# Shaping a nanobody to fit an eL8/eL30-family protein

A surface that mixes charged and oily groups poses a chemical problem: covering the oily ones is favorable, but a charge stripped of water needs a new partner. The site considered here, with helices and loops around a short, largely nonpolar strand, is such a surface. It belongs to a ribosomal protein eL8/eL30/eS12/Gadd45 domain-containing protein from Eubacteriales.

Target sequence: MRNWRRRWSSLQNRKVWGYLGLAARAGKAVSGSFCVERSVRRRRAKLVIVSQDASENTKKAFRDLCTYYKVPLYIFGSSDELGKTLGKEFRILAAIEDEGLARAAAGQLEQEPSIGGSKYGE

Starting nanobody sequence: EVQLVESGGGLVQPGGSLTLSCAASGFTYPFATMAWYRQAPGKKRELVAAITFYGTTKYMDSVKGRFTISRDNAKNSVYLQMNSLRAEDTAVYYCARKERGIDSSVSWGQGTLVTVSS

Here is the predicted structure of the unmutated complex.
């Protein structure tokens, strides 16, 4: 199952996980619903990632939260990928608290030109 | 419903300048990449310039150094300053808004015509 999902990963997708991993090693990443919500409310979060397999209620709740606090949010990857990047089990939510790493990750998340073409990357 | 309204197109001589504007409204999610595309008669629509929410810019090779994209998040607007215009820049220019991290939706404006002719 997970091998066919890895075929959708690009070099850009690996760079996103690279920036998240760097943030975690620098003590500038948090994960889990409670810690991410607190990070957003305290204006520490600079970017939030919600896994694609998170529930629709979770996606909506964090979209609304991040919109209010003006923090960019991306639906990206799987809970397994998030967990592995952070050296943890499944994680449906992560936040980057460093602005430089957040900008770099956002740049990769927003620069998927021509991937899938007609549907998402154009 | 998201609406994008382009303005600033017109007829200009080669070497001239135009500024295109695009005002966005009706969105609920504010974090989006804004972009300008263009389509010349009989050709495919092509990306001209894009700017991320954080302000990182990207340009097609043929417009680098001549065109500048900028955005004003307070006015929900994006701009394209076009200098040193050439006949090959003649096209309908479209504003696009790409919401990343939701259903990856793209919204399009109706277009503004730029004609570069001597």
């Amino acid at each position: 199952m997970r091998n066919w999902r890895r075929r959708w990963s690009s070099l850009q997708n690996r760079k996103v996980w690279g920036y998240l991993g760097l943030a975690a090693r620098a003590g500038k990443a948090v994960s889990g619903s409670f810690c991410v919500e607190r990070s957003v409310r305290r204006r520490r979060a600079k970017l939030v990632i919600v896994s694609q397999d998170a529930s629709e209620n979770t996606k909506k709740a964090f979209r609304d939260l991040c919109t209010y606090y003006k923090v960019p949010l991306y639906i990206f990857g799987s809970s397994d990928e998030l967990g592995k990047t952070l050296g943890k089990e499944f994680r449906i939510l992560a936040a980057i608290e460093d602005e430089g790493l957040a900008r770099a990750a956002a740049g990769q998340l927003e620069q998927e030109p021509s991937i899938g073409g007609s549907k998402y990357g154009e | 419903e998201v609406q994008l309204v382009e303005s600033g197109g017109g007829l200009v001589q080669p070497g001239g300048s135009l500024t295109l504007s695009c005002a966005a409204s009706g969105f609920t999610y504010p974090f989006a990449t804004m972009a300008w595309y263009r389509q010349a008669p009989g050709k495919k629509r092509e990306l001209v310039a894009a700017i991320t929410f954080y302000g990182t810019t990207k340009y097609m090779d043929s417009v680098k150094g001549r065109f500048t994209i900028s955005r004003d998040n307070a006015k929900n607007s994006v701009y394209l300053q076009m200098n040193s215009l050439r006949a090959e820049d003649t096209a309908v220019y479209y504003c696009a808004r790409k919401e990343r991290g939701i259903d990856s939706s793209v919204s399009w404006g109706q277009g503004t015509l730029v004609t570069v002719s001597s």

All structures and binding outcomes here are computer predictions, not measurements. Residues are numbered sequentially along each chain, without an antibody numbering scheme, and CDR1, CDR2 and CDR3 are the binder's variable loops. Each mutant is built from and compared with the reference, the best design so far. At first this is the starting nanobody, which has no reliable placement on the target.

## 1. T33R and E99D

Binder T33 in CDR1 becomes arginine, and E99 in CDR3 shortens to aspartate. Neither old residue has assignable contacts. Against the target, this mutant shows a predicted loss in affinity. Its placement is also uncertain, so contacts cannot explain the loss, and both changes are dropped.

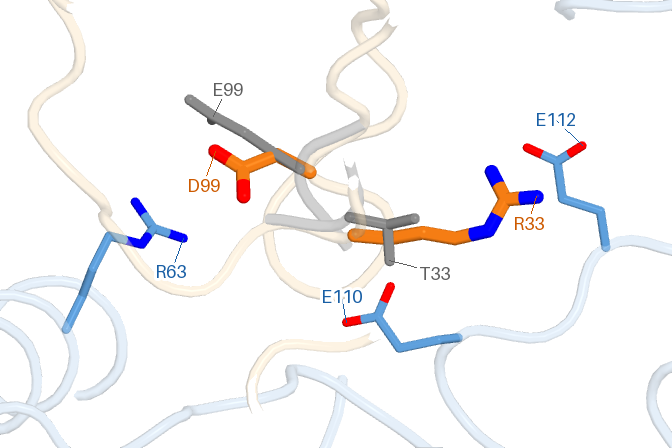
T33R and E99D with target R63, E110 and E112; in close-ups, old side chains are gray, new ones orange and target residues blue. Dashes in these pictures mark polar contacts in a single prediction; a bond that most other predictions lack is treated as absent in the text.

## 2. Y29F

This change removes the hydroxyl from binder Y29, a CDR1 residue with no known partners yet. The Y29F form is predicted to perform worse than the reference. The hydroxyl may be useful, but with neither design reliably placed, its role cannot be read.

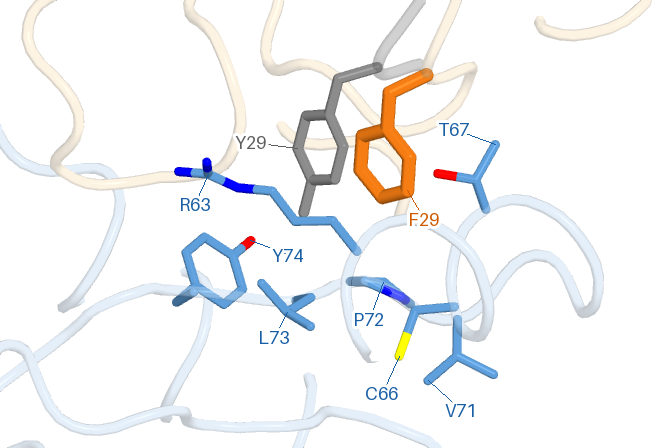
Y29F with target residues including R63, T67 and L73.

## 3. T52L and T56S

Two threonines in the binder's CDR2, both without defined contacts, become leucine and serine. The mutant's modelled binding roughly parallels that of the reference. Binder L52 rests against target E110, while S56 finds no lasting partner. Leucine cannot hydrogen-bond to a carboxylate, which may limit the value of that contact. Neither change is kept.

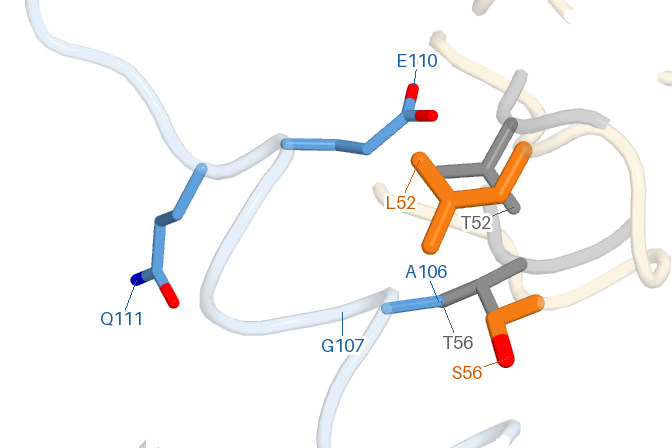
T52L and T56S with target A106, G107, E110 and Q111.

## 4. T28Y and I102D

Binder T28 in CDR1 becomes aromatic and I102 in CDR3 becomes acidic; what they originally touch is unknown. Following these changes, the complex is predicted to be less stable. No trustworthy arrangement emerges to explain why, and the starting design remains the reference.

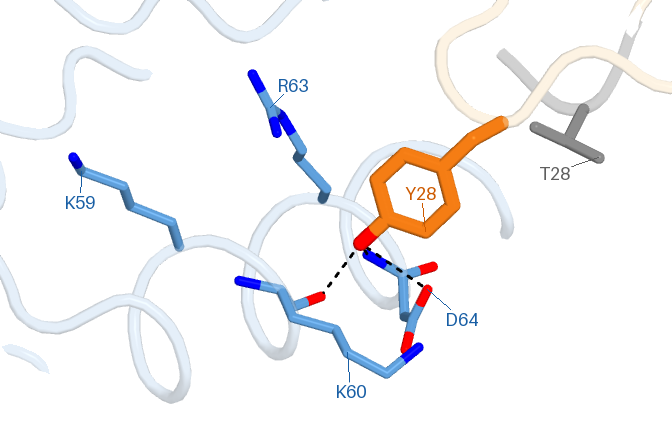
T28Y with target K59, K60, R63 and D64.

## 5. G101W

Binder G101 in CDR3, also without assigned contacts, becomes a bulky tryptophan. With G101W, the nanobody likely ranks alongside the reference in predicted binding. W101 lies against target R63 and L73, and its backbone hydrogen-bonds to that of target I75. Plausible contacts alone do not guarantee a gain, and the change is set aside.

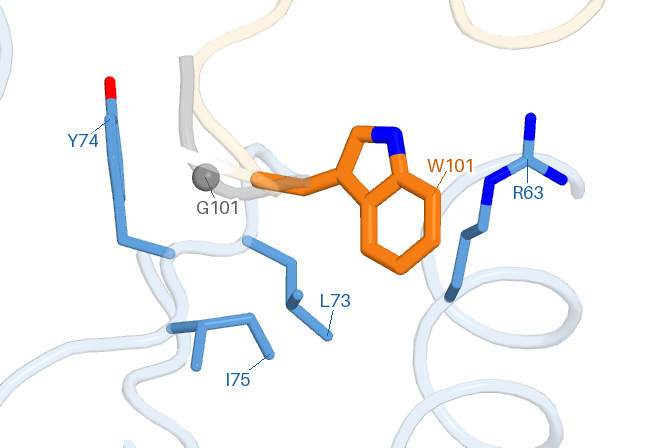
G101W with target R63, L73, Y74 and I75.

## 6. T52N and R100Y

Binder T52 in CDR2 becomes asparagine, and R100 in CDR3 becomes tyrosine. Neither has a defined partner beforehand. This mutant shows a large gain in predicted affinity and becomes the reference.

The binder now has a definite placement. N52 touches and hydrogen-bonds to target E110, while Y100 lies against target Y74 and E110. An amide can donate a hydrogen bond to the acid, and a ring can cover the neighboring tyrosine, so both changes plausibly help. This comparison cannot divide the credit.

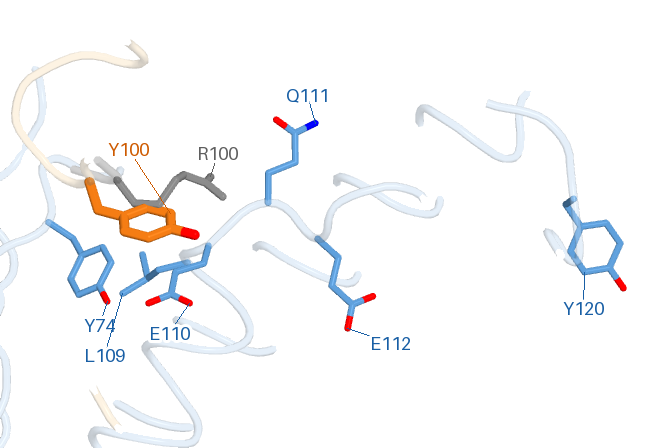
R100Y with target residues including Y74, L109, E110 and Q111.

## 7. Y29S

Serine replaces binder Y29, which in the new reference leans on target R63 and hydrogen-bonds to the backbone of target L73. The Y29S form is predicted to perform far worse, and it loses its reliable placement. Serine keeps a hydroxyl but lacks the ring and its reach. Together with Y29F, this suggests that the position needs both ring and hydroxyl.

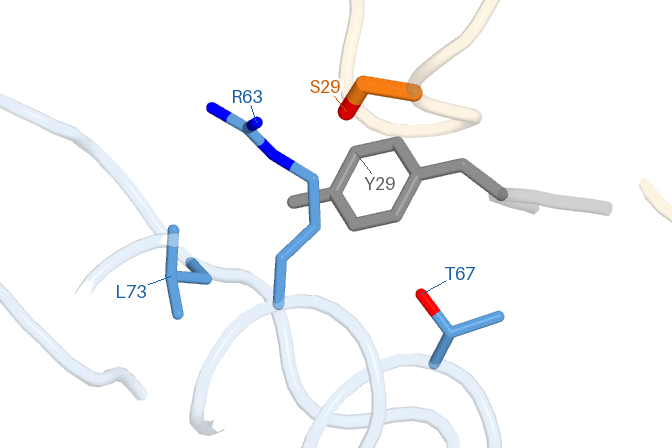
Y29S with target R63, T67 and L73.

## 8. E99D

Binder E99, which has no consistent contact with the target, is shortened by one carbon. The mutant's computed binding outperforms that of the reference, and E99D is carried forward.

D99 forms a salt bridge with R63 on a target helix. The binder shifts, pairing its Y100 backbone with that of target I75 and bonding its G101 backbone to R63, while binder F31 leaves target C66. The shorter acid probably suits this geometry better. The same change fared badly alongside T33R in the starting design, so a losing pair need not condemn both members.

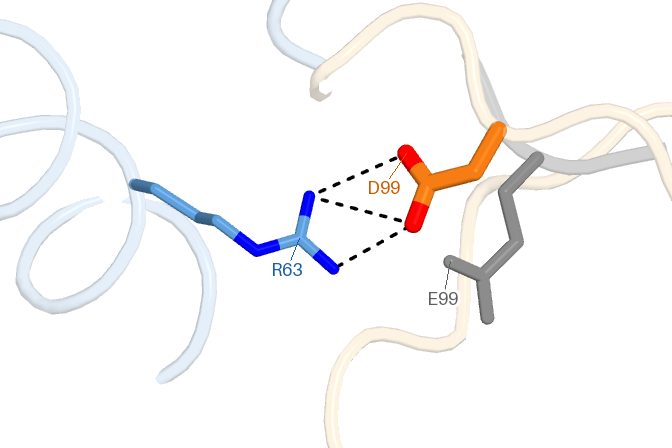
E99D with target R63.

## 9. T28V and D103P

Binder T28, which grazes target T67, becomes valine. Proline replaces CDR3 residue D103, which forms a salt bridge with target K59 and touches I75 but sits near the like charge of target E56. Following these changes, the modelled complex is less stable.

Neither new residue holds a contact. As the binder moves, its F31 meets target C66 and its I102 meets K59 and I75, but the backbone hydrogen bonds of binder Y100 and G101 disappear. Proline may constrain CDR3 unfavorably, although T28V could contribute.

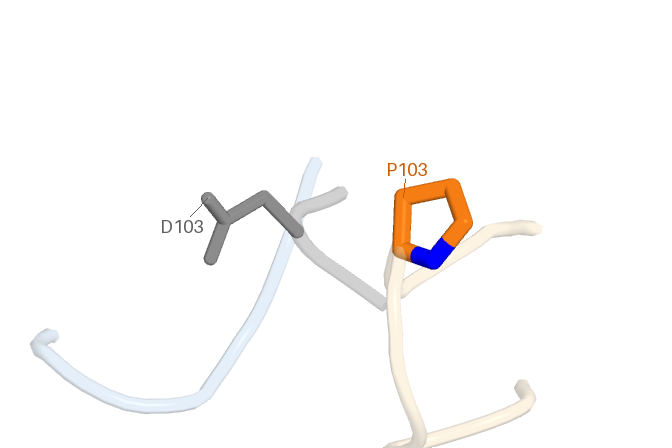
D103P, with the old binder laid onto the new pose and no target residue close enough to draw.

## 10. Y100V

Valine replaces binder Y100, which contacts target Y74 and E110 and pairs with the I75 backbone. With Y100V, the nanobody is expected to rank far below the reference as a binder.

V100 still touches Y74 and E110, but the backbone pairing goes. Binder N52 loses its hydrogen bond to E110, and G101 and I102 lose contacts with target R63. New packing of binder F31 on target C66 and W108 on I115 does not compensate. The tyrosine seems to help position its neighbors.

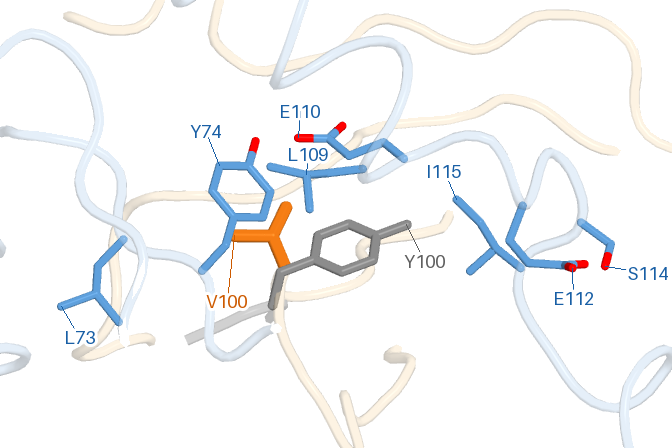
Y100V with target residues including L73, Y74 and E110.

## 11. G101E

Binder G101, whose backbone hydrogen-bonds to target R63, becomes glutamate. The result is a large loss in predicted affinity. Yet E101 packs against R63 and forms a salt bridge with it, and binder Y37 gains contact with target Y120. These contacts do not explain the loss. One possibility is that a second acid competes with binder D99 for the same arginine.

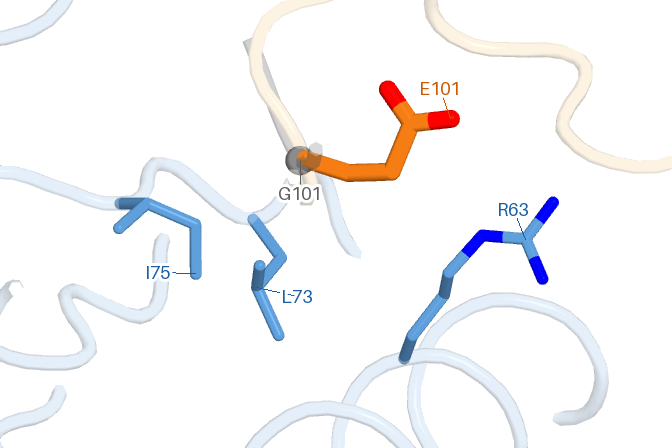
G101E with target R63, L73 and I75.

## 12. Y54H and D99Y

Histidine replaces binder Y54 in CDR2, and tyrosine replaces D99, the salt-bridge partner of target R63. Y54 nestles against target P72, R103 and A106, hydrogen-bonds to the K46 backbone, and bonds to R103 through its own backbone. This form is predicted to perform far worse than the reference, and has no dependable placement. The smaller ring, the missing acid or both could be responsible.

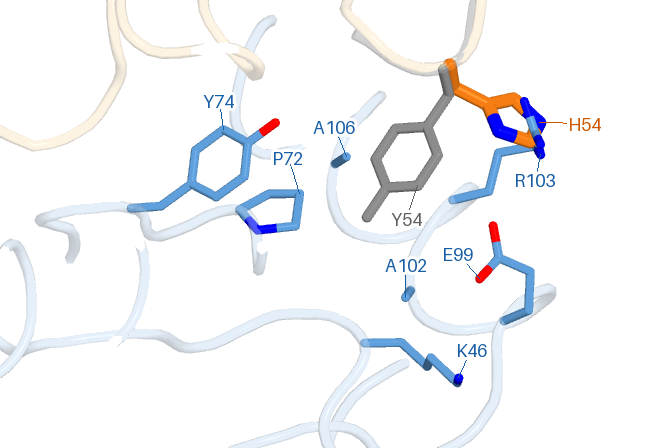
Y54H, laid onto the earlier design's pose, with target residues including K46, P72, R103 and A106.

## 13. Y54R

Binder Y54 alone now becomes arginine, at its seat among target K46, P72, R103 and A106. The mutant's predicted binding falls far short of the reference, and its position on the target becomes uncertain. A flexible positive side chain is probably a poor substitute for a ring beside the target's lysine and arginine.

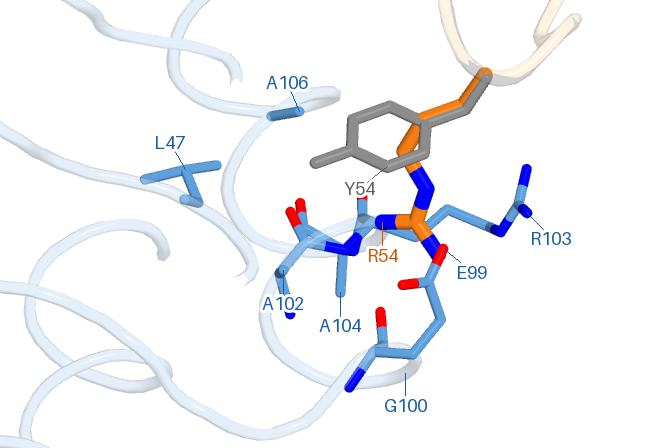
Y54R, laid onto the earlier design's pose, with target residues including L47, R103 and A106.

## 14. Y54M and G101F

Methionine replaces binder Y54 at the same patch, and phenylalanine replaces G101, whose backbone bonds to target R63. Following these changes, the complex is predicted to be far less stable, with no reliable contacts to inspect. Methionine lacks tyrosine's flat ring and hydroxyl, which may matter, but its effect cannot be separated from that of G101F.

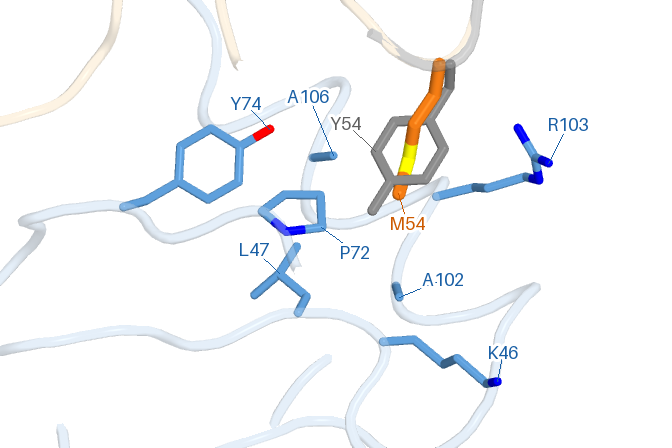
Y54M with target residues including K46, P72, R103 and A106.

## 15. N52D

Binder N52, which touches and hydrogen-bonds to target E110, becomes aspartate. With N52D, the nanobody likely ranks far below the reference in predicted binding, and it can no longer be placed with confidence. The side chain keeps its size, but a hydrogen-bond donor becomes a negative charge. Repulsion from E110 is the probable cause.

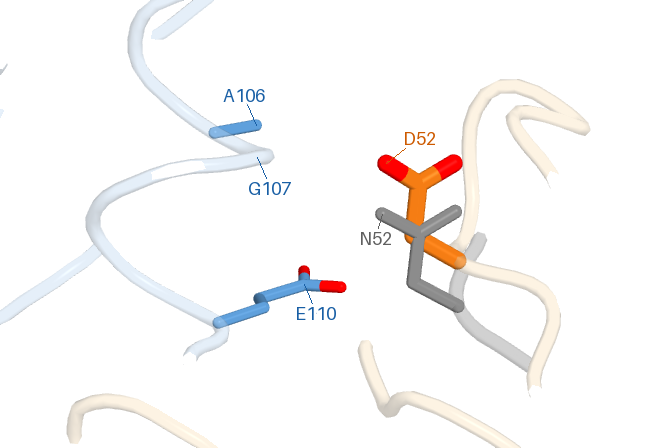
N52D with target A106, G107 and E110.

## 16. D103T

Threonine replaces binder D103, which pairs with target K59 and touches I75 while lying close to the acidic E56. This mutant shows a gain in computed affinity and becomes the reference.

T103 only brushes target K59, I75 and I115. Relief from the repulsion with E56, or a lower cost of shedding water, may outweigh the lost salt bridge. The earlier proline also removed the charge, but it restricts the backbone and came with a second change.

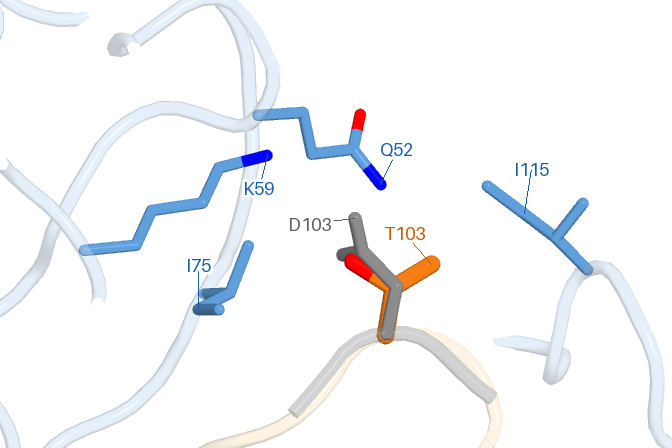
D103T with target Q52, K59, I75 and I115.

## 17. Y100R and S104G

Binder Y100 returns to arginine, and S104 in CDR3, which skims target S114, becomes glycine. In this reference, Y100 lies against target Y74 and E110 and hydrogen-bonds to the backbones of I75 and E110. The new form is predicted to perform far worse.

R100 keeps the packing but neither bond, and G104 has no stable contact. The binder shifts, bringing its P30 against target T67 and breaking the bond from G101 to target R63. Losing the ring is a plausible cause, though glycine may also loosen the loop.

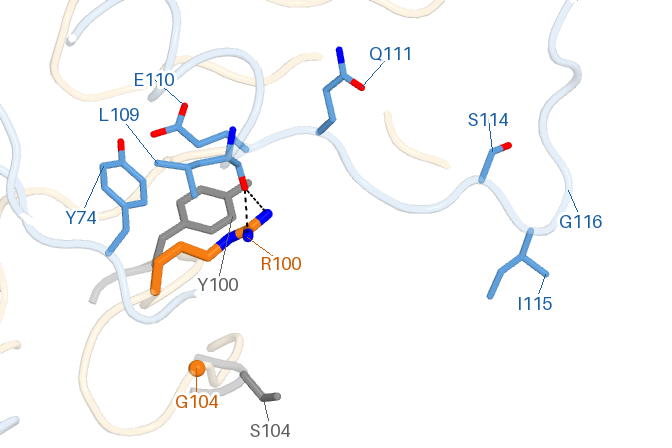
Y100R and S104G with target residues including Y74, E110 and S114.

## 18. K98V and G101A

In CDR3, binder K98, which has no steady partner, becomes valine, and G101, bonded through its backbone to target R63, becomes alanine. The mutant's modelled binding outperforms that of the reference, and both changes are kept.

V98 meets target P113, and A101 meets L73 in place of the R63 bond. The binder resettles: its L47 reaches target E112, V106 reaches P113, and Y100 bonds to the Q111 backbone. Hydrogen bonds from binder T33 to target E110, and from Y54 to K46 and R103, are lost. Small nonpolar contacts appear to repay those losses, but neither change is tested alone.

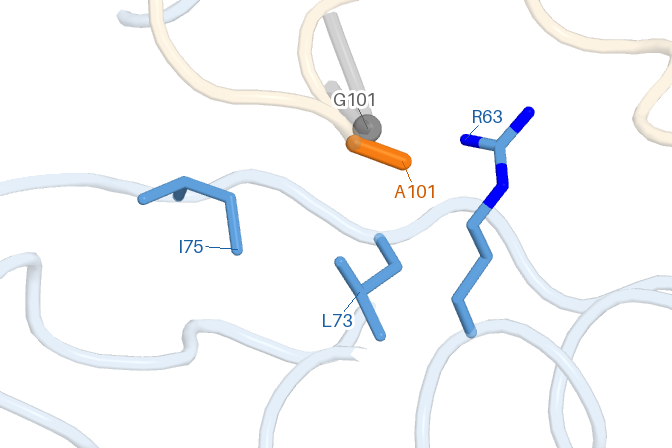
G101A with target R63, L73 and I75.

## 19. Y100R

Arginine replaces binder Y100, this time as the only change. The tyrosine contacts target Y74, E110 and Q111 and hydrogen-bonds to the I75 and Q111 backbones. Following Y100R, the computed complex is far less stable.

R100 still touches Y74 and E110, keeps both hydrogen bonds and adds one to the target L109 backbone. However, it no longer packs against Q111, and the binder shifts, parting its Y29 from target T67 and V106 from P113. As with valine, the likely lesson is that the ring seats the wider interface in a way that similar local contacts cannot.

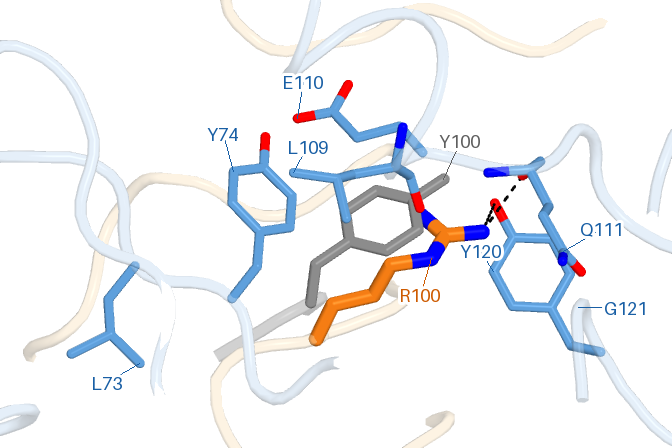
Y100R with target residues including Y74, L109, E110 and Q111.

## What this target wants from a binder

The best design is mutant 18, which carries T52N, K98V, E99D, R100Y, G101A and D103T. It is predicted to bind far better than the starting nanobody, and its interface is modelled with confidence.

Final sequence: EVQLVESGGGLVQPGGSLTLSCAASGFTYPFATMAWYRQAPGKKRELVAAINFYGTTKYMDSVKGRFTISRDNAKNSVYLQMNSLRAEDTAVYYCARVDYAITSSVSWGQGTLVTVSS

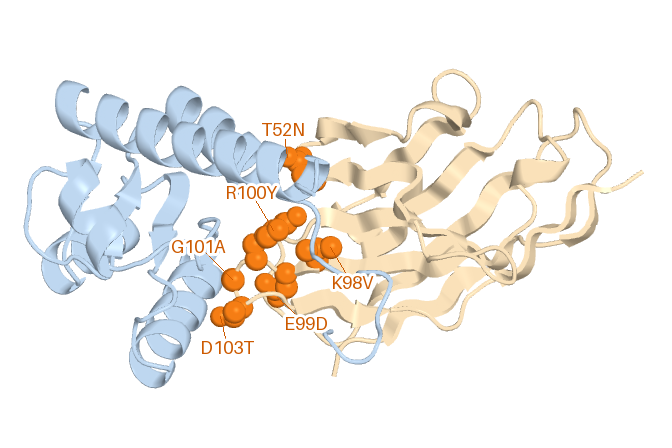
The whole final complex, with the target pale blue, the binder pale orange and the side chains that differ from the start as orange spheres.

The predictions favor tyrosines around the target's strand from L73 to I75. Binder Y100 covers target Y74 and E110 and pairs with the I75 backbone, while Y29 bonds to the L73 backbone and rests on R63 and T67. Binder Y54 lies against target R103. Every mutant that replaces one of these tyrosines fares worse.

They also favor closely matched polar partners: a neutral amide at binder position 52 for target E110, and a short acid at 99 for target R63. At binder position 103, neutral threonine is preferred to aspartate. Small nonpolar residues at 98 and 101, favored as a pair, meet target P113 and L73. Around this core, binder F31 covers target K70 to P72, I102 touches R63 and V106 touches P113. The binder's framework joins in too, with Y37 and W108 on target I115, L47 on E112 and K44 on G117.

The predictions disfavor an acid at binder position 52 or 101, arginine at 54 or 100, small substitutes for the tyrosines and, less certainly, proline at 103. They favor side chains that fit the whole interface over those that merely add a salt bridge or hydrogen bond.